Antibody variants against the bacterial protein TsaE

The target was TsaE from Eubacteriales, a protein that helps make the threonylcarbamoyladenosine modification of tRNA. The site was a largely acidic surface of helices, with neighbouring strands and the chain's two ends. The binder was an antibody Fv, with a heavy chain (HC) and a light chain (LC).

Target sequence, possibly a single domain: MKREIVSHCAADTEKAAFEFGKTLKAGDAVLYEGDLGAGKTTFTKGLARALGVDDVVTSPTFALVNEYSGKIPLFHFDLYRIETFDDLYAIGFFDYLERGGIIAAEWSENIPALFEELNDGNRAVYSVRIEKTGDNDRKILISSEEYL

Starting antibody: VH: DVQLQESGPSLVKPSQTLSLTCSVTGDTSFLNYWSWIRKFPGNRLEYMGYVYNSGKTYYNPSLKSRISITRDTSKNQYYLDLNSVTTEDTATYYCANGVFRYWGQGTLVTVSA VL: DIVLTQSPATLSVTPGNSVSLSCRASQSVYTLLHWYQQKSHESPRLLIKAATRLLSGIPSRFSGSGSGTDFTLSINSVETEDFGMYFCQQSANLPYTFGGGTKLEIK

In silico complex, binder last:
Amino acid sequence: MKREIVSHCAADTEKAAFEFGKTLKAGDAVLYEGDLGAGKTTFTKGLARALGVDDVVTSPTFALVNEYSGKIPLFHFDLYRIETFDDLYAIGFFDYLERGGIIAAEWSENIPALFEELNDGNRAVYSVRIEKTGDNDRKILISSEEYL
Amino acid sequence: DVQLQESGPSLVKPSQTLSLTCSVTGDTSFLNYWSWIRKFPGNRLEYMGYVYNSGKTYYNPSLKSRISITRDTSKNQYYLDLNSVTTEDTATYYCANGVFRYWGQGTLVTVSA
Amino acid sequence: DIVLTQSPATLSVTPGNSVSLSCRASQSVYTLLHWYQQKSHESPRLLIKAATRLLSGIPSRFSGSGSGTDFTLSINSVETEDFGMYFCQQSANLPYTFGGGTKLEIK
């Protein structure tokens, strides 16, 4: 699956994320790519709304993970400082994975092997690339790899 | 139908910079990062590093500051520069993706005077 | 760096017999251990991903097992096309590392 969306404001980004989030199933993973300030947390707000989350969604930078209750739980990770699978175990990442909510991970490219571990035939794994194209403009690429 | 092809010189003199290009064709929408791997005489394989779709890089500490991996997304090309080469850098160089389902054909680079 | 030790270094086999190749990691790599075949003058070919996952197009006589530190590649009823080098590779920690290889040759 591959989809490209042009966004001109935060509301556009949230709307795109909301429509995408309606297609997610429990256990699915969303792996973000993009620089600081690209709109990853804004996208996650729209995703959370699709999952029935009423809480305020904020950046998980300080907490490393924010957990939200909804129709499907959302586990929002910041992997900026995470480099190894030992680091992932230390923050309890795989315990959250077993709980069957939606994983949304920022800075997932710090652990390239994470994609391989998650893409095991038991869930869909999505890449969300958010690229600044202007002050308020973004290009959002949503894609997934077929399990082989 | 992803295909990778390495190109560059087959002979490089000691102390020079080894520069290689990986050219990629096919549907790469699911491929997250691009790696360089080399095989020495005697069948030893060494992972050299990667460039991620975002431009983030990783370099094997064994190569220290000699290595640079870059990308040109408009050309679907990925580049390896290895500075200050010695005869110990003689190897077959591969670009690869998919940990590692996709490999180029490999290019033998000989470092000699 | 995680060291992968492959044994035996050379394995001589008569076609039709079954073999097992060993890969041992110096620390846990979870299931993130991959097996490759490389024939002369060819690029490596991924056979088994994540210890046990046989890639599409790879003959079913190949299978993989193990987790943590000890891994095995098995070939039931070796065929003449199976001769060549076999490597394991871990992707749990950077830098990724490869084993020293097992040469599978005709007896």

Numbering runs sequentially along each chain, and residues without HC or LC belong to the target. At the start, the HC lay against Pro112, Glu109 and the terminal strands, while the LC covered Phe85, Tyr89 and Glu117. Both reached Glu116.

All structures and outcomes here were computed, and none was checked by experiment. Each variant was made from, and compared with, the best design so far, called the parent.

1. The first variant had aspartate in place of HC Asn32, threonine in place of HC Phe100 and proline in place of LC Thr31. It was far less likely to bind, by the model. None of the original residues had made much target contact, and the variant could not be placed reliably. Added acid near Glu33 or altered loop shapes could have been responsible, but the replacements could not be separated.

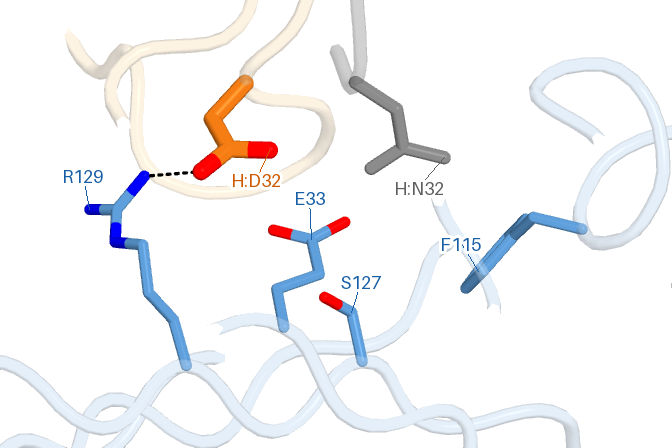
Aspartate in place of HC Asn32 near Glu33, Phe115, Ser127 and Arg129, with the old side chain gray, the new one orange and target residues blue. Only one of the repeated predictions is pictured each time, with dashes for its possible hydrogen bonds; a bond that most other predictions lack is treated as absent in the text.

2. Leucine in place of HC Phe30, glutamine in place of HC Asn53 and phenylalanine in place of LC Tyr30 were predicted to destabilize the complex severely. HC Phe30 had rested on Ser143, Ser144 and Glu145, while HC Asn53 only grazed Arg129. LC Tyr30 had lain against Phe85 and Tyr89 and hydrogen-bonded to Asp86, a bond phenylalanine cannot make. That loss may have contributed, though no dependable pose emerged to show it.

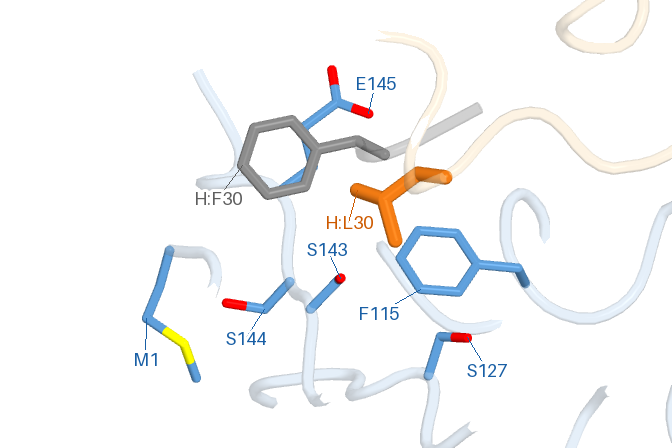
Leucine in place of HC Phe30, with Met1, Phe115, Ser127 and Ser143 to Glu145.

3. Aspartate in place of HC Ser54, alone, made binding less likely, by the model. The serine had sat at the edge of Glu109 in the second HC loop. The variant's pose was uncertain, but repulsion between neighbouring carboxylates was a reasonable inference.

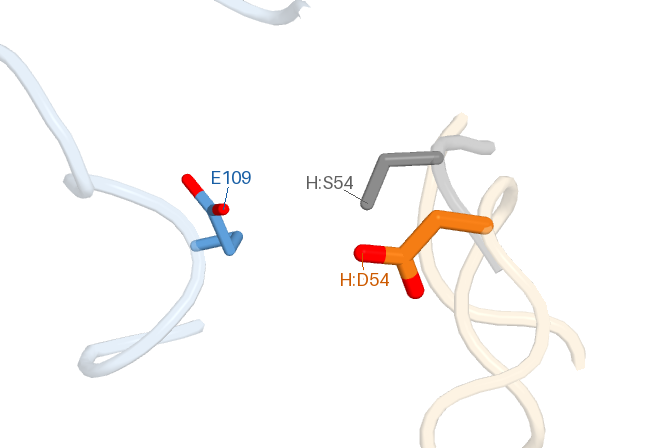
Aspartate in place of HC Ser54, beside Glu109.

4. Next came phenylalanine in place of HC Ser29, arginine in place of HC Tyr52 and tyrosine in place of LC Arg53. The predicted result was a much less stable complex, with no trustworthy pose. HC Ser29 had met Lys2 and Ser143, HC Tyr52 had covered Glu33 and Glu109, and LC Arg53 had contacted Tyr147 and the Asn119 backbone. With such separate patches disturbed, no single replacement could be blamed.

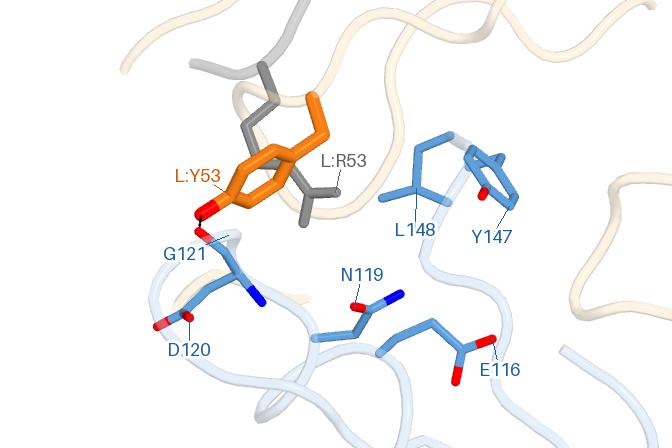
Tyrosine in place of LC Arg53, near Glu116, Asn119, Asp120, Tyr147 and Leu148.

5. Phenylalanine in place of LC Leu32 left the predicted stability about the same. The ring kept the leucine's contacts with Phe85 and Glu117 and also reached Tyr89 and Phe94, and LC His34 gained a hydrogen bond to Glu117. However, LC Tyr30 lost Phe85 and HC Arg101 lost Leu148. The gains and losses apparently cancelled, and the leucine stayed.

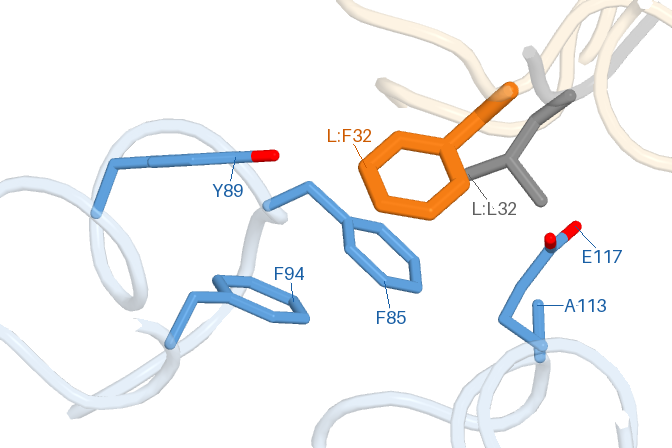
Phenylalanine in place of LC Leu32, among Phe85, Tyr89, Phe94 and Glu117.

6. With serine in place of HC Val99, the antibody was more likely to bind, by the model. Both side chains lay against Glu116 from the third HC loop, and HC Lys56 gained contact with Glu109. A small polar residue probably suited the carboxylate better than a hydrophobic one, although no new hydrogen bond appeared. This variant became the parent.

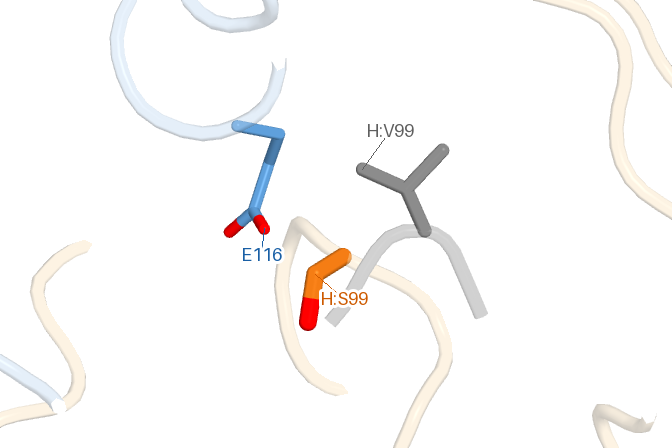
Serine in place of HC Val99, beside Glu116.

7. This variant combined isoleucine in place of LC Val29, aspartate in place of LC Thr31 and arginine in place of LC Lys49. Together they were predicted to stabilize the complex, and all were carried forward. LC Arg49, in the framework, kept the lysine's salt bridge to Glu116 and lay against that residue. LC Arg53 gained a salt bridge and a backbone hydrogen bond with Glu117, and HC Arg101 paired with Glu145. LC Ile29 made no lasting contact, and LC Asp31 brought a like charge near Glu117. The added charge pairing may have outweighed that repulsion, but no replacement was tested alone.

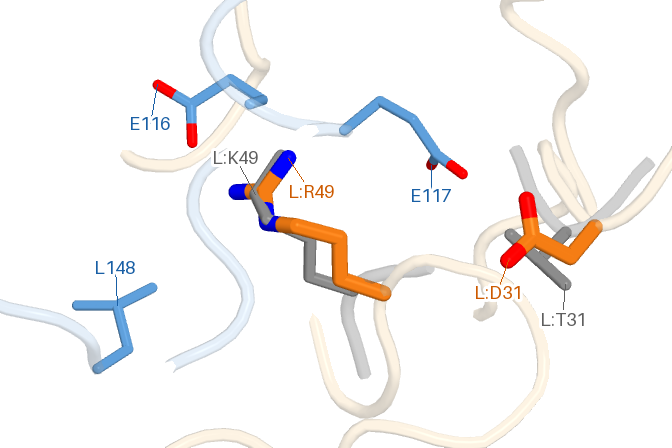
Arginine in place of LC Lys49 and aspartate in place of LC Thr31, with Glu116, Glu117 and Leu148.

8. Arginine in place of HC Asn32 raised the modelled likelihood of binding. In the parent, the asparagine had hydrogen-bonded to Glu33. The longer arginine instead lay along Phe115 and Ser127 and formed a salt bridge with Glu116, while LC Arg49 lost its own. HC Tyr52 gained contact with Glu33, and HC Ser54 a hydrogen bond to Glu109. Arginine seemed to suit a spot offering both nonpolar surface and an acid, and this became the parent.

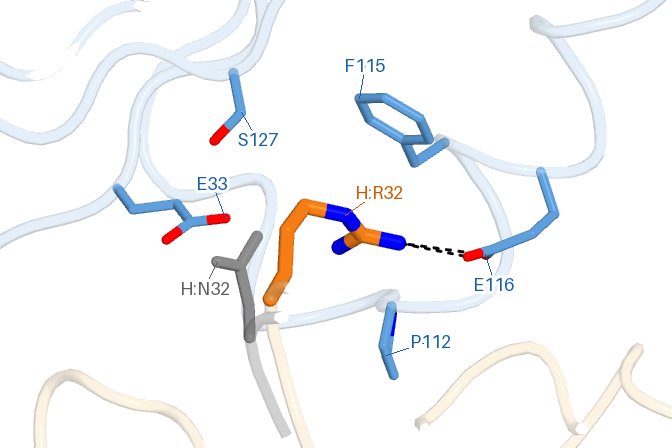
Arginine in place of HC Asn32, with Glu33, Pro112, Phe115, Glu116 and Ser127.

9. Phenylalanine in place of LC Arg53 was predicted to destabilize the complex. The arginine had hydrogen-bonded to the backbone of Glu116 and Glu117, paired with the Glu117 carboxylate and rested against Asp120. The ring, with neither charge nor hydrogen-bond donors, merely brushed Asp120, and the backbone bond between LC Ala92 and Phe85 also disappeared. Losing that polar network was the likely cause.

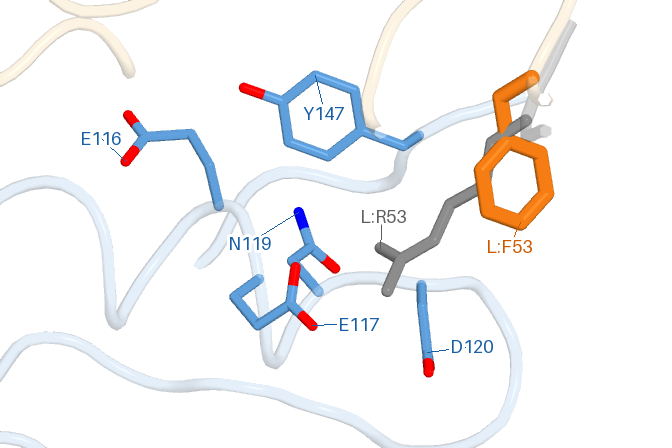
Phenylalanine in place of LC Arg53, near Glu116, Glu117, Asn119 and Asp120.

10. A variant with glutamate in place of HC Asn53 was less likely to bind, by the model. Where the asparagine had hardly reached Arg129, the glutamate formed a salt bridge, but it also came close to Glu33. HC Arg32 lost Phe115, Glu116 and Ser127. New LC contacts with Thr84, Asp86 and Glu117 apparently could not make up for that.

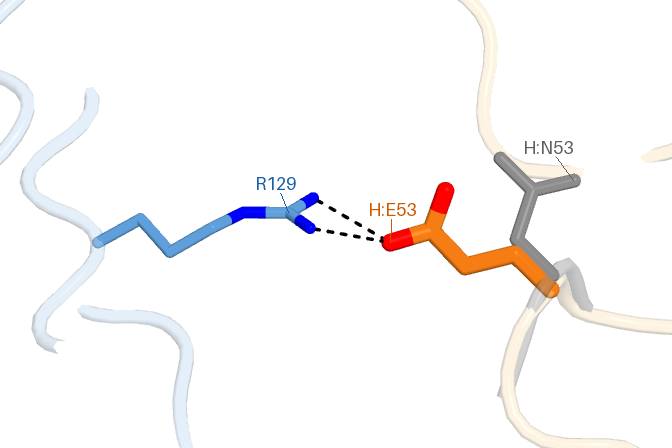
Glutamate in place of HC Asn53 near Arg129, with the old binder laid onto the new pose.

11. Asparagine in place of LC Leu54 made no appreciable difference to predicted stability. Either residue had only a fleeting contact with Leu148, as befitted a position on the rim. The parent was retained.

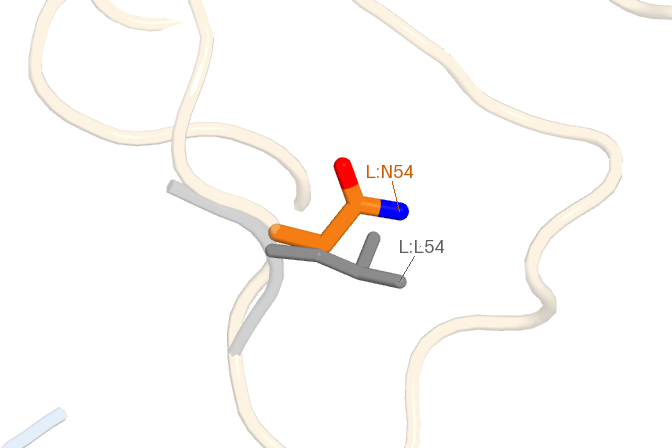
Asparagine in place of LC Leu54, with no target residue near enough to draw.

12. Tyrosine in place of HC Arg32, aspartate in place of HC Asn53 and proline in place of LC Ser56 together lowered the modelled chance of binding. The tyrosine kept Phe115 but lost Ser127 and the Glu116 salt bridge, which returned to LC Arg49. HC Asp53 remained marginal to Arg129, LC Pro56 settled against Leu148, and HC Ser54 lost its bond to Glu109. Removing the arginine was a plausible cause, though the added acid could also have mattered.

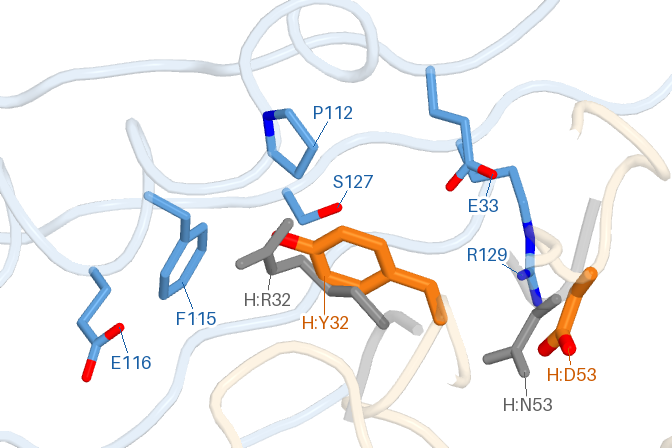
Tyrosine in place of HC Arg32 and aspartate in place of HC Asn53, with Glu33, Phe115, Glu116, Ser127 and Arg129.

13. The next variant carried phenylalanine in place of HC Tyr52, threonine in place of LC Tyr30 and serine in place of LC Leu55. Its complex was predicted to be far less stable. HC Phe52 kept Glu109 and Pro112 but lost Glu33. LC Thr30 kept Tyr89 but lost Phe85 and the Asp86 hydrogen bond, and LC Ser55 no longer reached Leu148. Each smaller side chain gave up contact, so the cost may have been shared.

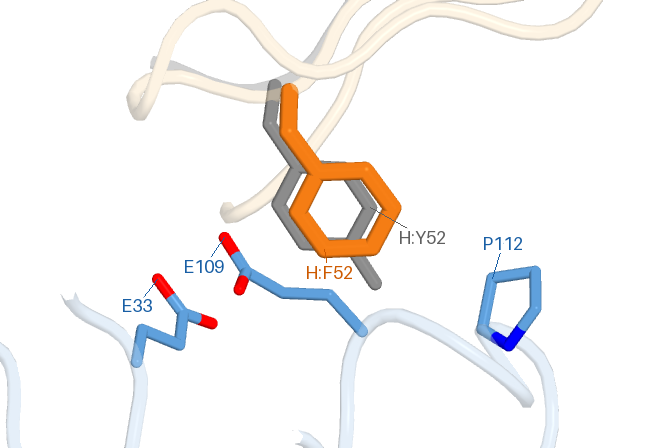
Phenylalanine in place of HC Tyr52, with Glu33, Glu109 and Pro112.

14. Serine in place of HC Asn53 left the antibody about as likely to bind, by the model, and was not adopted. Like the asparagine, it only skimmed Arg129. HC Arg32 traded Ser127 for a hydrogen bond to the Pro112 backbone, and HC Ser54 lost its bond to Glu109. A neutral polar residue seemed sufficient here.

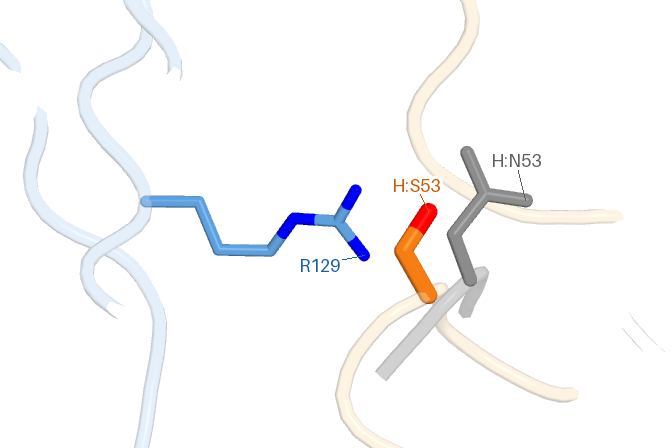
Serine in place of HC Asn53, near Arg129.

15. Glutamate in place of HC Tyr50, threonine in place of HC Ser54 and valine in place of LC Ala92 were predicted to destabilize the complex greatly. HC Glu50 lost the tyrosine's contact with Pro112, and HC Thr54 touched Glu109 without the hydrogen bond. LC Val92 met Phe85 and Asp86 but lacked the alanine's backbone bond to Phe85. HC Arg32 also lost Glu116 and Ser127. These losses presumably outweighed gains elsewhere, including a salt bridge from LC Arg53 to Asp120.

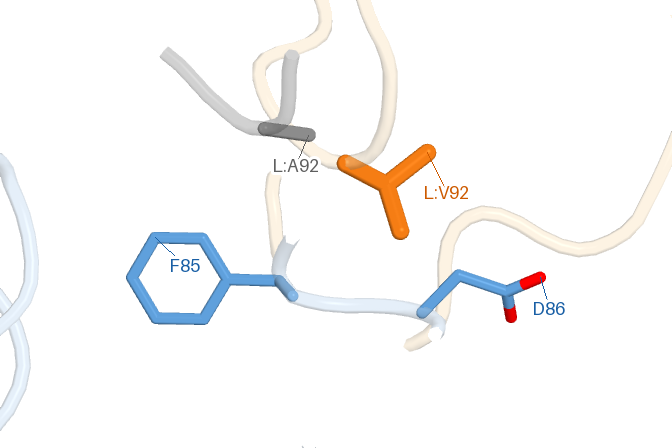
Valine in place of LC Ala92, beside Phe85 and Asp86.

16. With leucine in place of HC Phe30, serine in place of HC Tyr52 and asparagine in place of HC Ser54, binding was less likely, by the model. The pose shifted. HC Leu30 left Met1, kept Glu145 and reached Phe115, Ser143 and Ser144, while HC Asn54 preserved the bond to Glu109. HC Ser52 made none of the tyrosine's contacts, and HC Arg32 lost Phe115 and Glu116. The missing ring may have let the antibody slide, though it was not tested separately.

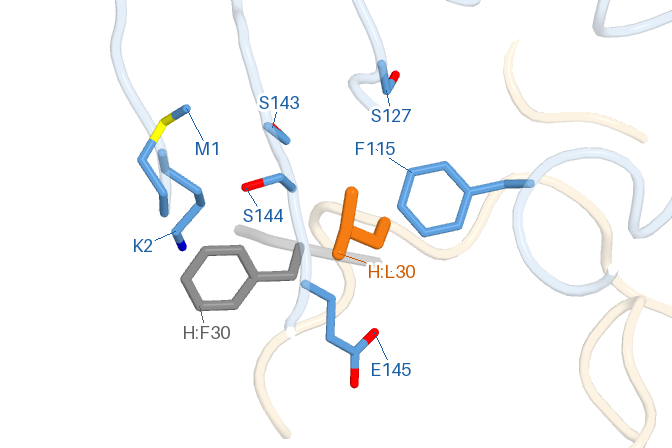
Leucine in place of HC Phe30, with Met1, Lys2, Phe115 and Ser143 to Glu145.

17. Asparagine in place of HC Ser29, isoleucine in place of HC Tyr50 and phenylalanine in place of LC Leu94 made binding much less likely, by the model. HC Asn29 still met Lys2, but HC Ile50 scarcely reached Pro112, and LC Phe94 lost the leucine's faint contact with it. HC Tyr52 lost Glu33 and HC Lys56 lost Glu109, although HC Tyr58 gained backbone bonds to Glu109 and Asn110. Poorer cover of Pro112 offered a possible explanation, as in variant 15.

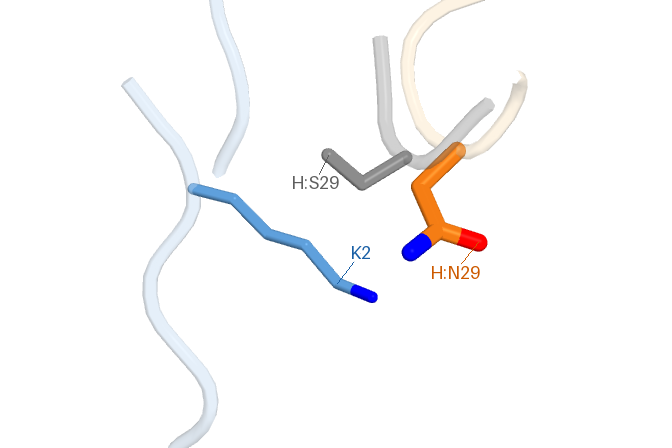
Asparagine in place of HC Ser29, beside Lys2.

The best design overall was variant 8, with HC Arg32 and Ser99 and LC Ile29, Asp31 and Arg49. By the model, it was far more likely to bind than the starting antibody, and its interface was confidently predicted.

Final antibody: VH: DVQLQESGPSLVKPSQTLSLTCSVTGDTSFLRYWSWIRKFPGNRLEYMGYVYNSGKTYYNPSLKSRISITRDTSKNQYYLDLNSVTTEDTATYYCANGSFRYWGQGTLVTVSA VL: DIVLTQSPATLSVTPGNSVSLSCRASQSIYDLLHWYQQKSHESPRLLIRAATRLLSGIPSRFSGSGSGTDFTLSINSVETEDFGMYFCQQSANLPYTFGGGTKLEIK

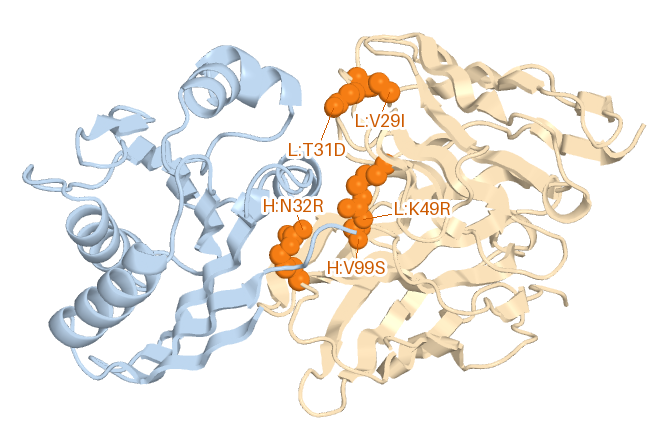
The final complex, with the target pale blue, the binder pale orange and side chains that differ from the start as orange spheres.

The predictions favored positive and polar side chains around Glu116 and Glu117. Single replacements supported arginine at HC 32 and LC 53 and serine at HC 99, while LC Arg49 was supported only as part of a group. They also appeared to favor tyrosine at HC 50 and HC 52, over Pro112 and Glu109, and at LC 30, against Phe85, Asp86 and Tyr89, although these were only ever replaced in combinations. LC 32 accepted leucine or phenylalanine, and LC 54 tolerated a polar residue.

The predictions favored keeping HC 53 and HC 54 neutral, away from charge conflict with Glu33 and Glu109. They argued against an aromatic ring at LC 53, against shrinking the interface tyrosines, and against gaining a new contact at the expense of HC Arg32's hold on Phe115 and Glu116.